# Editing a nanobody against a SoxXA-binding protein

The target was a SoxXA-binding protein from Gammaproteobacteria.

Target sequence: MKKLIPIIGLSLMLTGLAQASDDALKAAYESELQETQAAVEKAASVGGEWRDIRWKKSKKKFLPNAIKAAKAGDYVKALNLLDIAKFQAIAGYKQAMAQKNAGPRF

Starting nanobody, numbered sequentially along the chain: EVQLVESGGGVVQPGRSLRLSCAASGFWPAKQNAHWVRQAPGKGLEWIGNININLNKPYNPSLKSLVTISRDDSTNTLYLQMNSLRAEDTAIYYCARMINTAIMEAYWGKGTLVTVSS

A model of the two together, with the target as the first chain:
């Protein structure tokens, strides 16, 4: 019932963007990058990777642009872009798995 | 247990506006990111935008001029304001959030149907 109410640690992570040092934000970025990359590869493995995640012809390229923001020192922007890329990987995975069981659809 | 319930869908004429709601039951940390996604008939899912823990509101650039996402933490409700609706905006609209990346899970509402018909 309160499983998503954060332990003290989650509350600190959410408010940590207001209180965190650059080292703490960088560590959060590195952890979220690994999770996001794994999710993208899993989506790709079933044909569910959406083009806006990292395809070179997309203007959005959420994952490469997250990496670029982090290289420029903007870890808040990087974390926001990683969240979008990760969610799109999960949604694309869901779509690909549903298409295996659906009729003619896209 | 968390449930997400979208509402506000219906039949509207082109050019009108519509506000969709996504109510979360139980606990919803005010700072967790939530996403709006839509699926037009016979099409794949299309990401609309999210609102993140810093209240930034990234949108799909194709939809940026048509939509606004907002959140009311006191009522655990997420909103999608859509303006100048067109026939191609006919879709089921979902709100969603990530649950567990390791198993590729997000929690999705049931969706609310918006039909834009002249």
């Amino acid at each position: 019932m309160k499983k998503l109410i954060p332990i003290i640690g989650l509350s600190l992570m959410l408010t940590g963007l207001a209180q965190a040092s650059d080292d703490a934000l960088k560590a959060a970025y590195e952890s979220e990058l690994q999770e996001t990359q794994a999710a993208v590869e899993k989506a790709a493995s079933v044909g569910g990777e959406w083009r806006d995640i990292r395809w070179k012809k997309s203007k959005k390229k959420f994952l490469p642009n997250a990496i670029k923001a982090a290289k420029a020192g903007d870890y808040v922007k990087a974390l926001n872009l990683l969240d979008i890329a990760k969610f799109q990987a999960i949604a694309g995975y869901k779509q690909a798995m549903a298409q295996k069981n659906a009729g003619p659809r896209f | 247990e968390v449930q997400l319930v979208e509402s506000g869908g219906g039949v509207v004429q082109p050019g009108r506006s519509l506000r969709l709601s996504c109510a979360a039951s139980g606990f919803w940390p005010a700072k967790q990111n939530a996403h709006w996604v839509r699926q037009a008939p016979g099409k794949g899912l299309e990401w609309i935008g999210n609102i993140n823990i810093n209240l930034n509101k990234p949108y799909n650039p194709s939809l940026k001029s048509l939509v606004t996402i907002s959140r009311d933490d006191s009522t655990n409700t997420l909103y999608l304001q859509m303006n100048s609706l067109r026939a191609e905006d006919t879709a089921i609209y979902y709100c969603a959030r990530m649950i567990n990346t390791a198993i590729m899970e997000a929690y999705w509402g049931k969706g609310t149907l918006v039909t834009v018909s002249s």

All structures and binding outcomes described here were predicted by computation rather than measured.

## N54F

Nanobody N54, in CDR2, only grazed target L17 and V76. Replacing it with phenylalanine left predicted binding about the same, so the starting design remained the running best. The ring settled against target V76 and the pose shifted, without evident benefit.

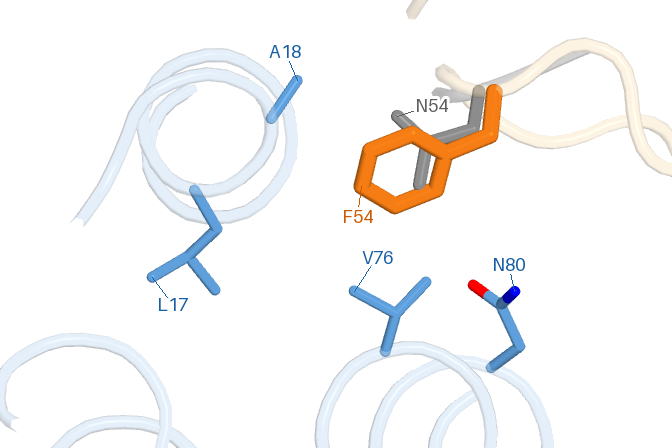
N54F near target L17, A18, V76 and N80, with the old side chain gray, the new one orange and target residues blue. Only one of the repeated predictions is pictured each time, with dashes for its possible hydrogen bonds; a bond that most other predictions lack is treated as absent in the text.

## A96V

In CDR3, A96 rested against target F87. Valine here was predicted to weaken binding and was dropped. The variant could not be placed reliably on the target, perhaps because a branched side chain crowded the aromatic ring.

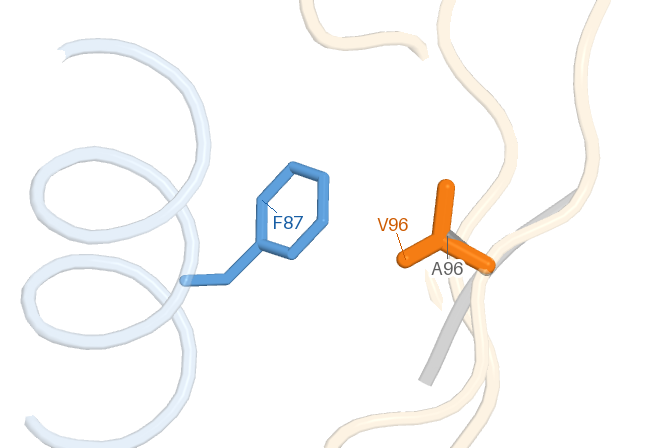
A96V beside target F87.

## N52L and A96Q

These edits replaced N52, a CDR2 residue hydrogen-bonded to target N80, and A96, next to target F87. The modelled interface deteriorated sharply, and both were discarded. No dependable pose emerged. Crowding by glutamine or loss of the hydrogen bond could have contributed.

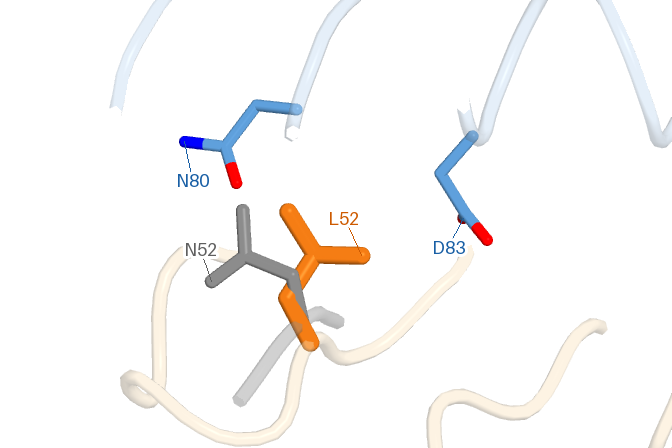
N52L near target N80 and D83.

## N33R and H35L

In CDR1, N33 and H35 both hydrogen-bonded to target D83, and H35 also touched target F87. Their replacement was computed to be strongly unfavorable and was rejected. The binding geometry became uncertain. Leucine cannot reproduce histidine's hydrogen bond, and arginine may have been too long.

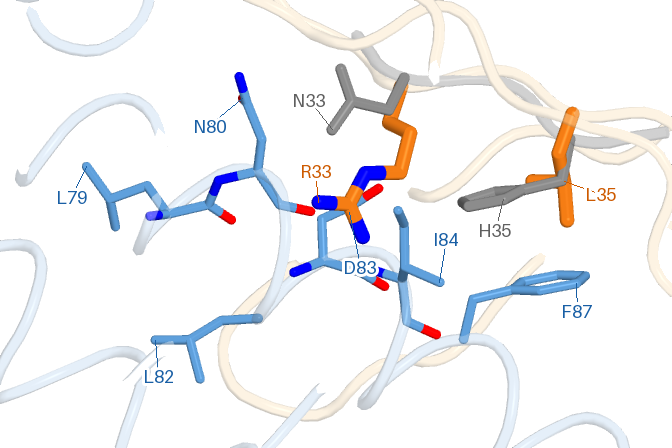
N33R and H35L, laid onto the earlier pose, near target N80, D83 and F87.

## R97F and M98Q

In CDR3, R97 had no stable target contact, whereas M98 lay against target K86, F87 and I90. Editing both was predicted to weaken binding greatly, and neither edit was kept. Without a trustworthy pose, the cause remained unclear.

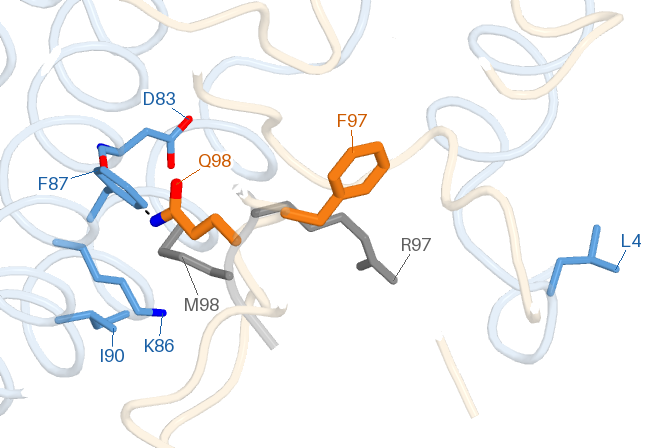
R97F and M98Q with target D83, K86, F87 and I90.

## N52D and N56D

Two CDR2 asparagines became aspartates: N52, hydrogen-bonded to target N80, and N56, which brushed the same residue. The modelled interface improved, and this variant became the running best. D52 retained the hydrogen bond, while D56 made no lasting contact. Added negative charge may have suited the lysine-rich target, but the contacts did not explain the gain.

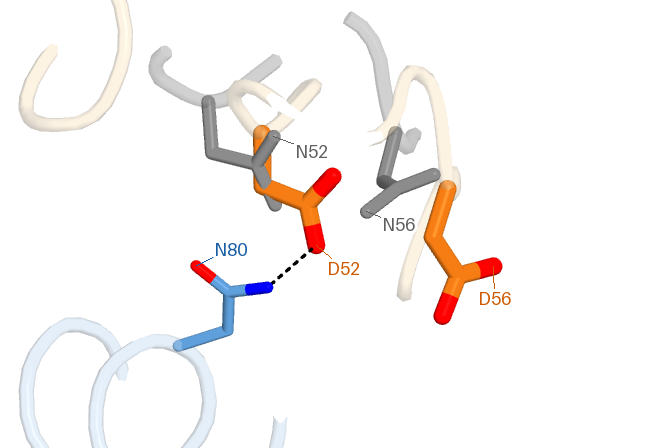
N52D and N56D beside target N80.

## A96F and T101E

This variant altered A96, adjoining target F87, and T101, a CDR3 residue touching target K86 and I90. It was computed to be highly unfavorable and was set aside. No reliable pose was found. Crowding at position 96 would fit the valine and glutamine results, although T101E may also have mattered.

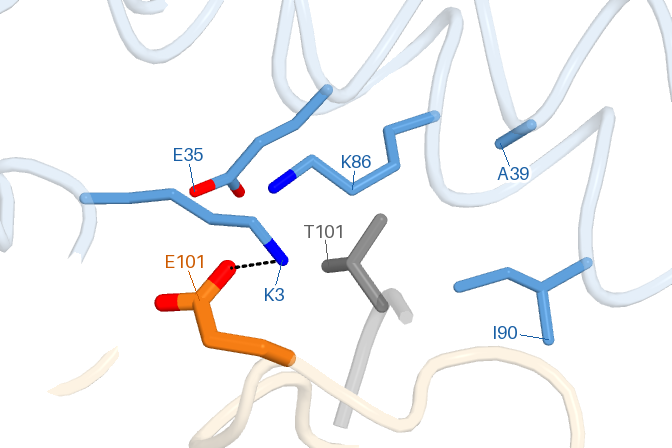
T101E near target E35, A39, K86 and I90.

## K31N

K31, in CDR1, made only glancing contact with target L10. With asparagine there, the modelled interface deteriorated, so lysine stayed. N31 had no persistent partner, but losing so faint a contact hardly explained the result.

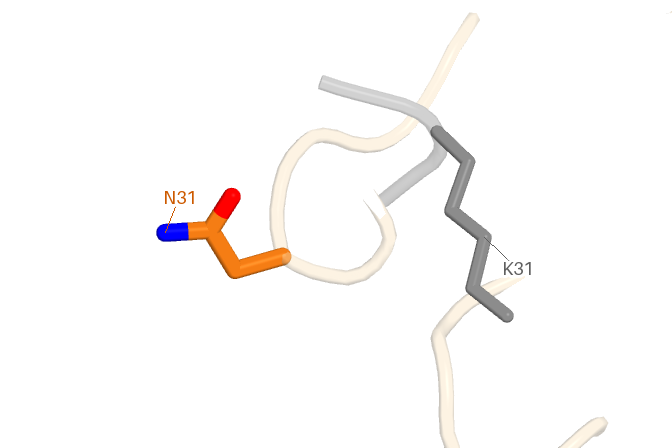
K31N, with the old binder laid onto the new pose and no target residue close enough to draw.

## N33W and N54L

In the running best, N33 only skimmed target D83, and N54 had no consistent contact. Tryptophan and leucine at these positions were predicted to weaken binding severely and were not retained. The pose was unresolved, possibly because tryptophan was too bulky.

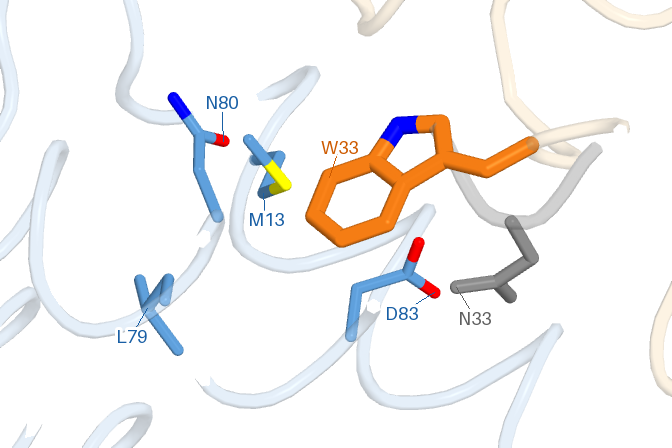
N33W near target M13, L79, N80 and D83.

## W28F and D52G

These edits replaced W28, a CDR1 residue without a steady partner, and D52, hydrogen-bonded to target N80. The pair was computed to be roughly neutral, and the running best stood. The pose shifted, leaving G52 scarcely touching target N80. Nanobody N54 now hydrogen-bonded to that residue, which may have compensated.

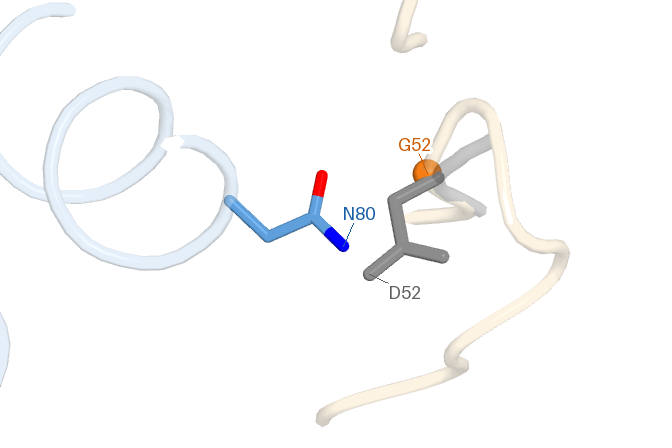
D52G beside target N80.

## N33D and T101S

N33 lightly contacted target D83, while T101 leaned on target K86 and I90. When both were edited, the modelled interface deteriorated greatly, and the variant was dropped. It had no well-defined pose. Repulsion between D33 and target D83 was plausible, as was lost packing from threonine's methyl group.

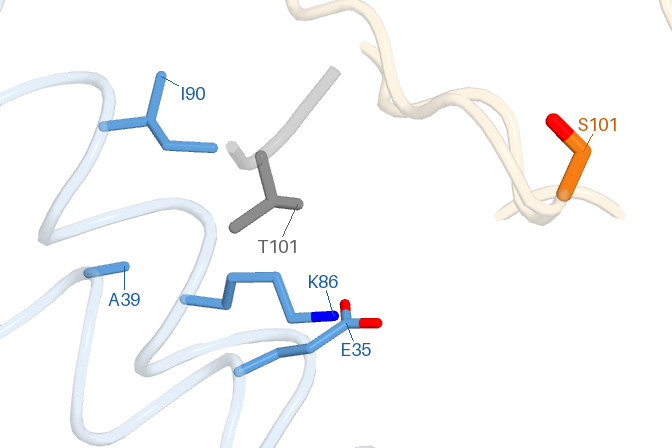
T101S, laid onto the earlier pose, near target E35, A39, K86 and I90.

## M98N

M98, lying against target K86, F87 and I90, was next edited alone. Asparagine was predicted to strengthen binding and entered the running best. N98 hydrogen-bonded to both the side chain and backbone of target D83 while still touching target K86 and F87. Nanobody L45, I103 and A106 gained contacts with target A91, A38 and F87, respectively, although nanobody N50 lost its bond to target D83. The short amide probably helped by donating hydrogen bonds that methionine could not.

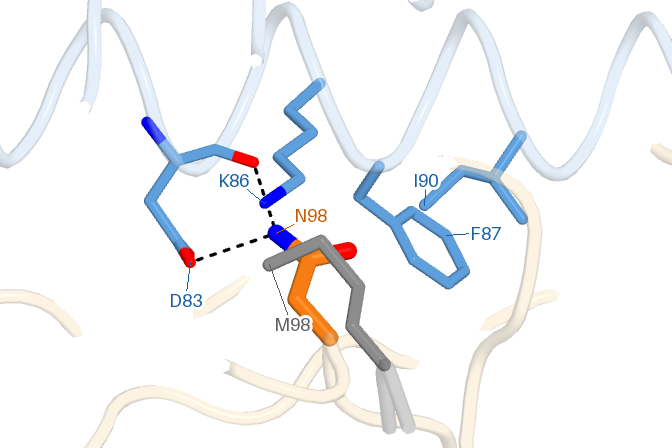
M98N with target D83, K86, F87 and I90.

## N33F and L55G

N33 now grazed target N80 and D83, and L55, in CDR2, had no stable contact. Replacing both was computed to be favorable, giving a new running best. In a shifted pose, F33 nestled against target L17, N80 and D83, while G55 remained unengaged. Nanobody F27 and I53 gained contacts with target L14 and A18, and nanobody N50 replaced D52 as the hydrogen-bond partner of target N80, though some framework packing was lost. Phenylalanine may have filled a space too small for tryptophan, but glycine's flexibility could also have helped.

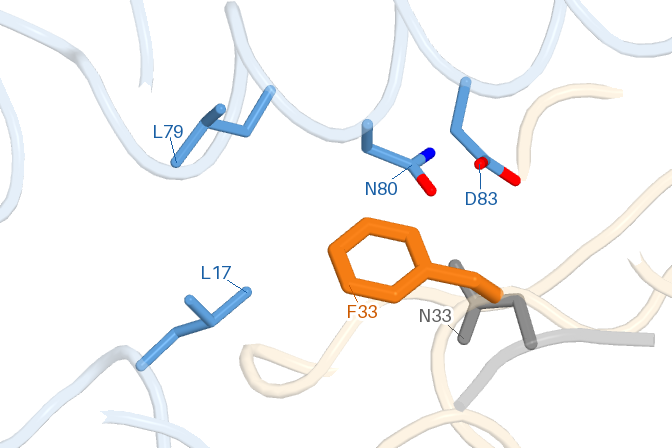
N33F with target L17, L79, N80 and D83.

## K31N in the F33 background

By this stage, K31 had no regular target contact. Asparagine was again predicted to weaken binding and was rejected. N31 found no partner either, but the pose moved and F33 lost its contact with target L17, suggesting an indirect effect through CDR1.

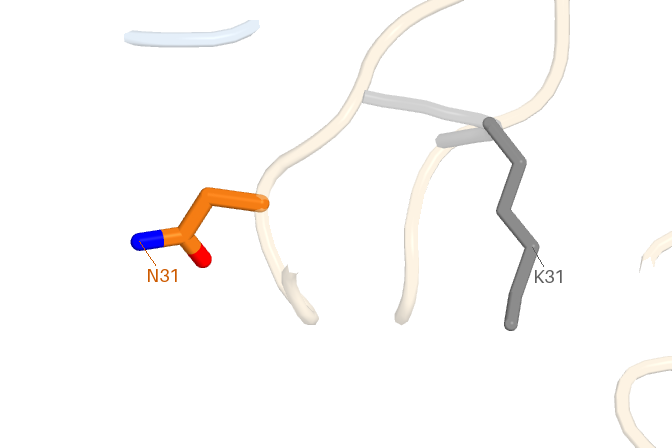
K31N, with the old binder superimposed on the new pose and no target residue near enough to show.

## A106V

A106, in CDR3, sat against target F87. Valine was computed to be unfavorable, so alanine remained. V106 reached target I90 as well as F87, and nanobody E105 gained a salt bridge to target K94. However, nanobody F27, F33 and L45 lost packing against target L14, L17 and Q95, respectively. The local gains apparently cost more elsewhere.

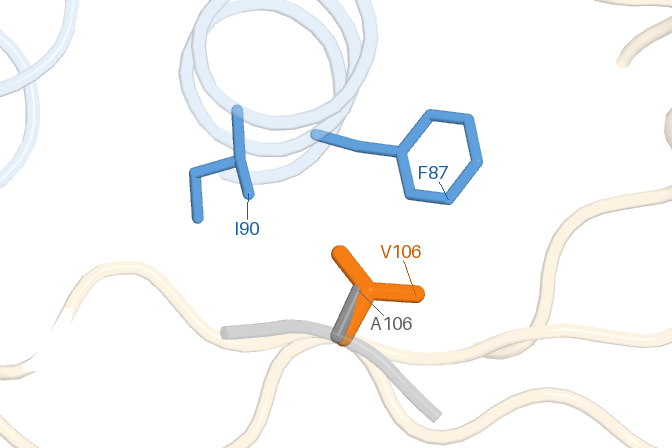
A106V beside target F87 and I90.

## N50E and N98F

N50, in CDR2, hydrogen-bonded to target N80 and touched target I84, while N98 bonded to target D83. Their replacement made the modelled interface deteriorate drastically and was not carried forward. No credible pose remained. Phenylalanine could not supply asparagine's hydrogen bonds, and glutamate may have been repelled by target D83.

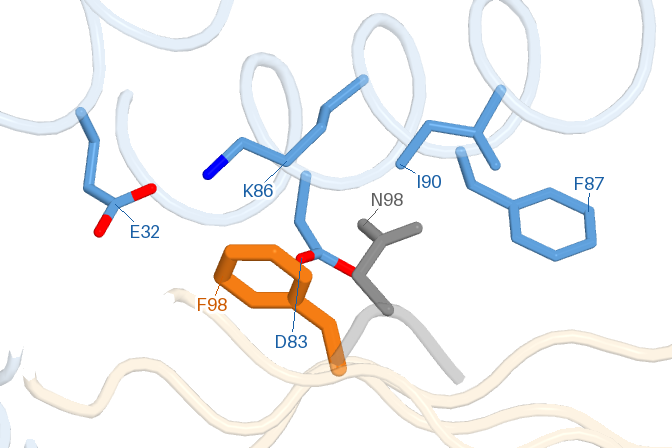
N98F, laid onto the earlier pose, near target D83, K86, F87 and I90.

## N100R and E105G

In CDR3, N100 lacked a steady partner and E105 just reached target I90. The two edits were predicted to weaken binding and were discarded. R100 formed a salt bridge with target E32, and G105 still brushed target I90. The pose shifted and, despite other new contacts, nanobody F27, F33 and I53 lost their packing against target L14, L17 and A18. Those losses probably outweighed the gains.

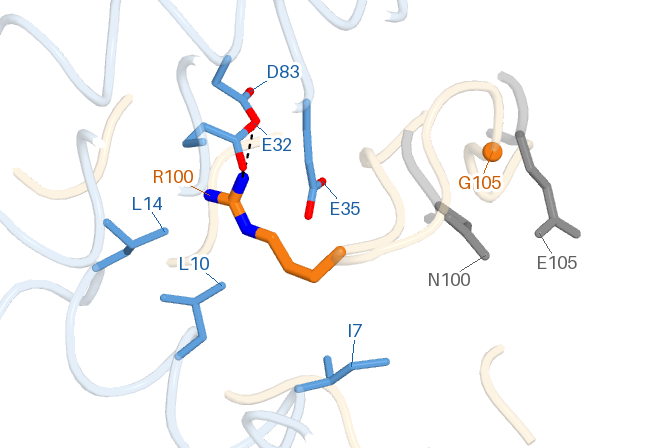
N100R and E105G, with the old binder laid onto the new pose, near target L14, E32, E35 and D83.

## The final design

The overall best design carried N33F, N52D, L55G, N56D and M98N. Its modelled interface was greatly improved over the start and was predicted with moderate confidence.

Final sequence: EVQLVESGGGVVQPGRSLRLSCAASGFWPAKQFAHWVRQAPGKGLEWIGNIDINGDKPYNPSLKSLVTISRDDSTNTLYLQMNSLRAEDTAIYYCARNINTAIMEAYWGKGTLVTVSS

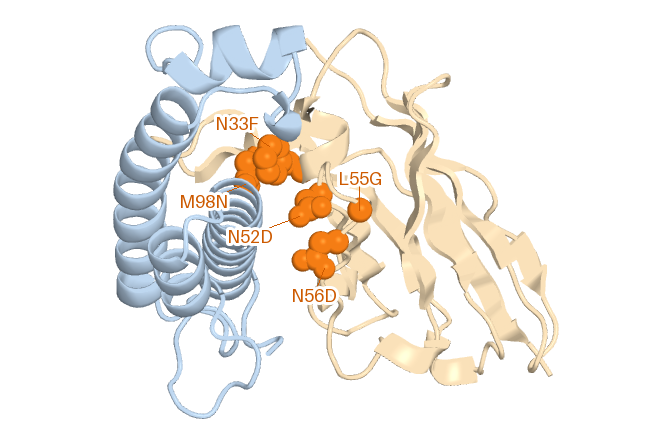
The final complex, with the target pale blue, the binder pale orange and side chains that differ from the start as orange spheres.

## What the predictions favored

The predictions favored a close fit around target F87, supplied by nanobody H35, V37, W47, A96, N98, A106 and W108. Alanine was preferred at positions 96 and 106, where even valine was unfavorable. The hydrophobic surface continued through two unedited residues, L45 against target W50 and Q95, and M104 against target I90 and Y93.

At target D83 and N80, the models favored compact hydrogen-bonding side chains on the nanobody: H35, N50 and N98. Of the retained edits, only M98N showed its benefit in isolation. The aspartates at 52 and 56 helped as a pair, as did F33 with G55.

Hydrophobic contact from nanobody F27, F33 and I53 to target L14, L17 and A18 also appeared worth preserving, since predicted binding weakened whenever it eroded, even alongside a new salt bridge. The predictions argued against enlarging the two alanines or introducing K31N. More tentatively, because these edits came in pairs, they discouraged charge or tryptophan at position 33 and nonpolar replacements for H35 or N98.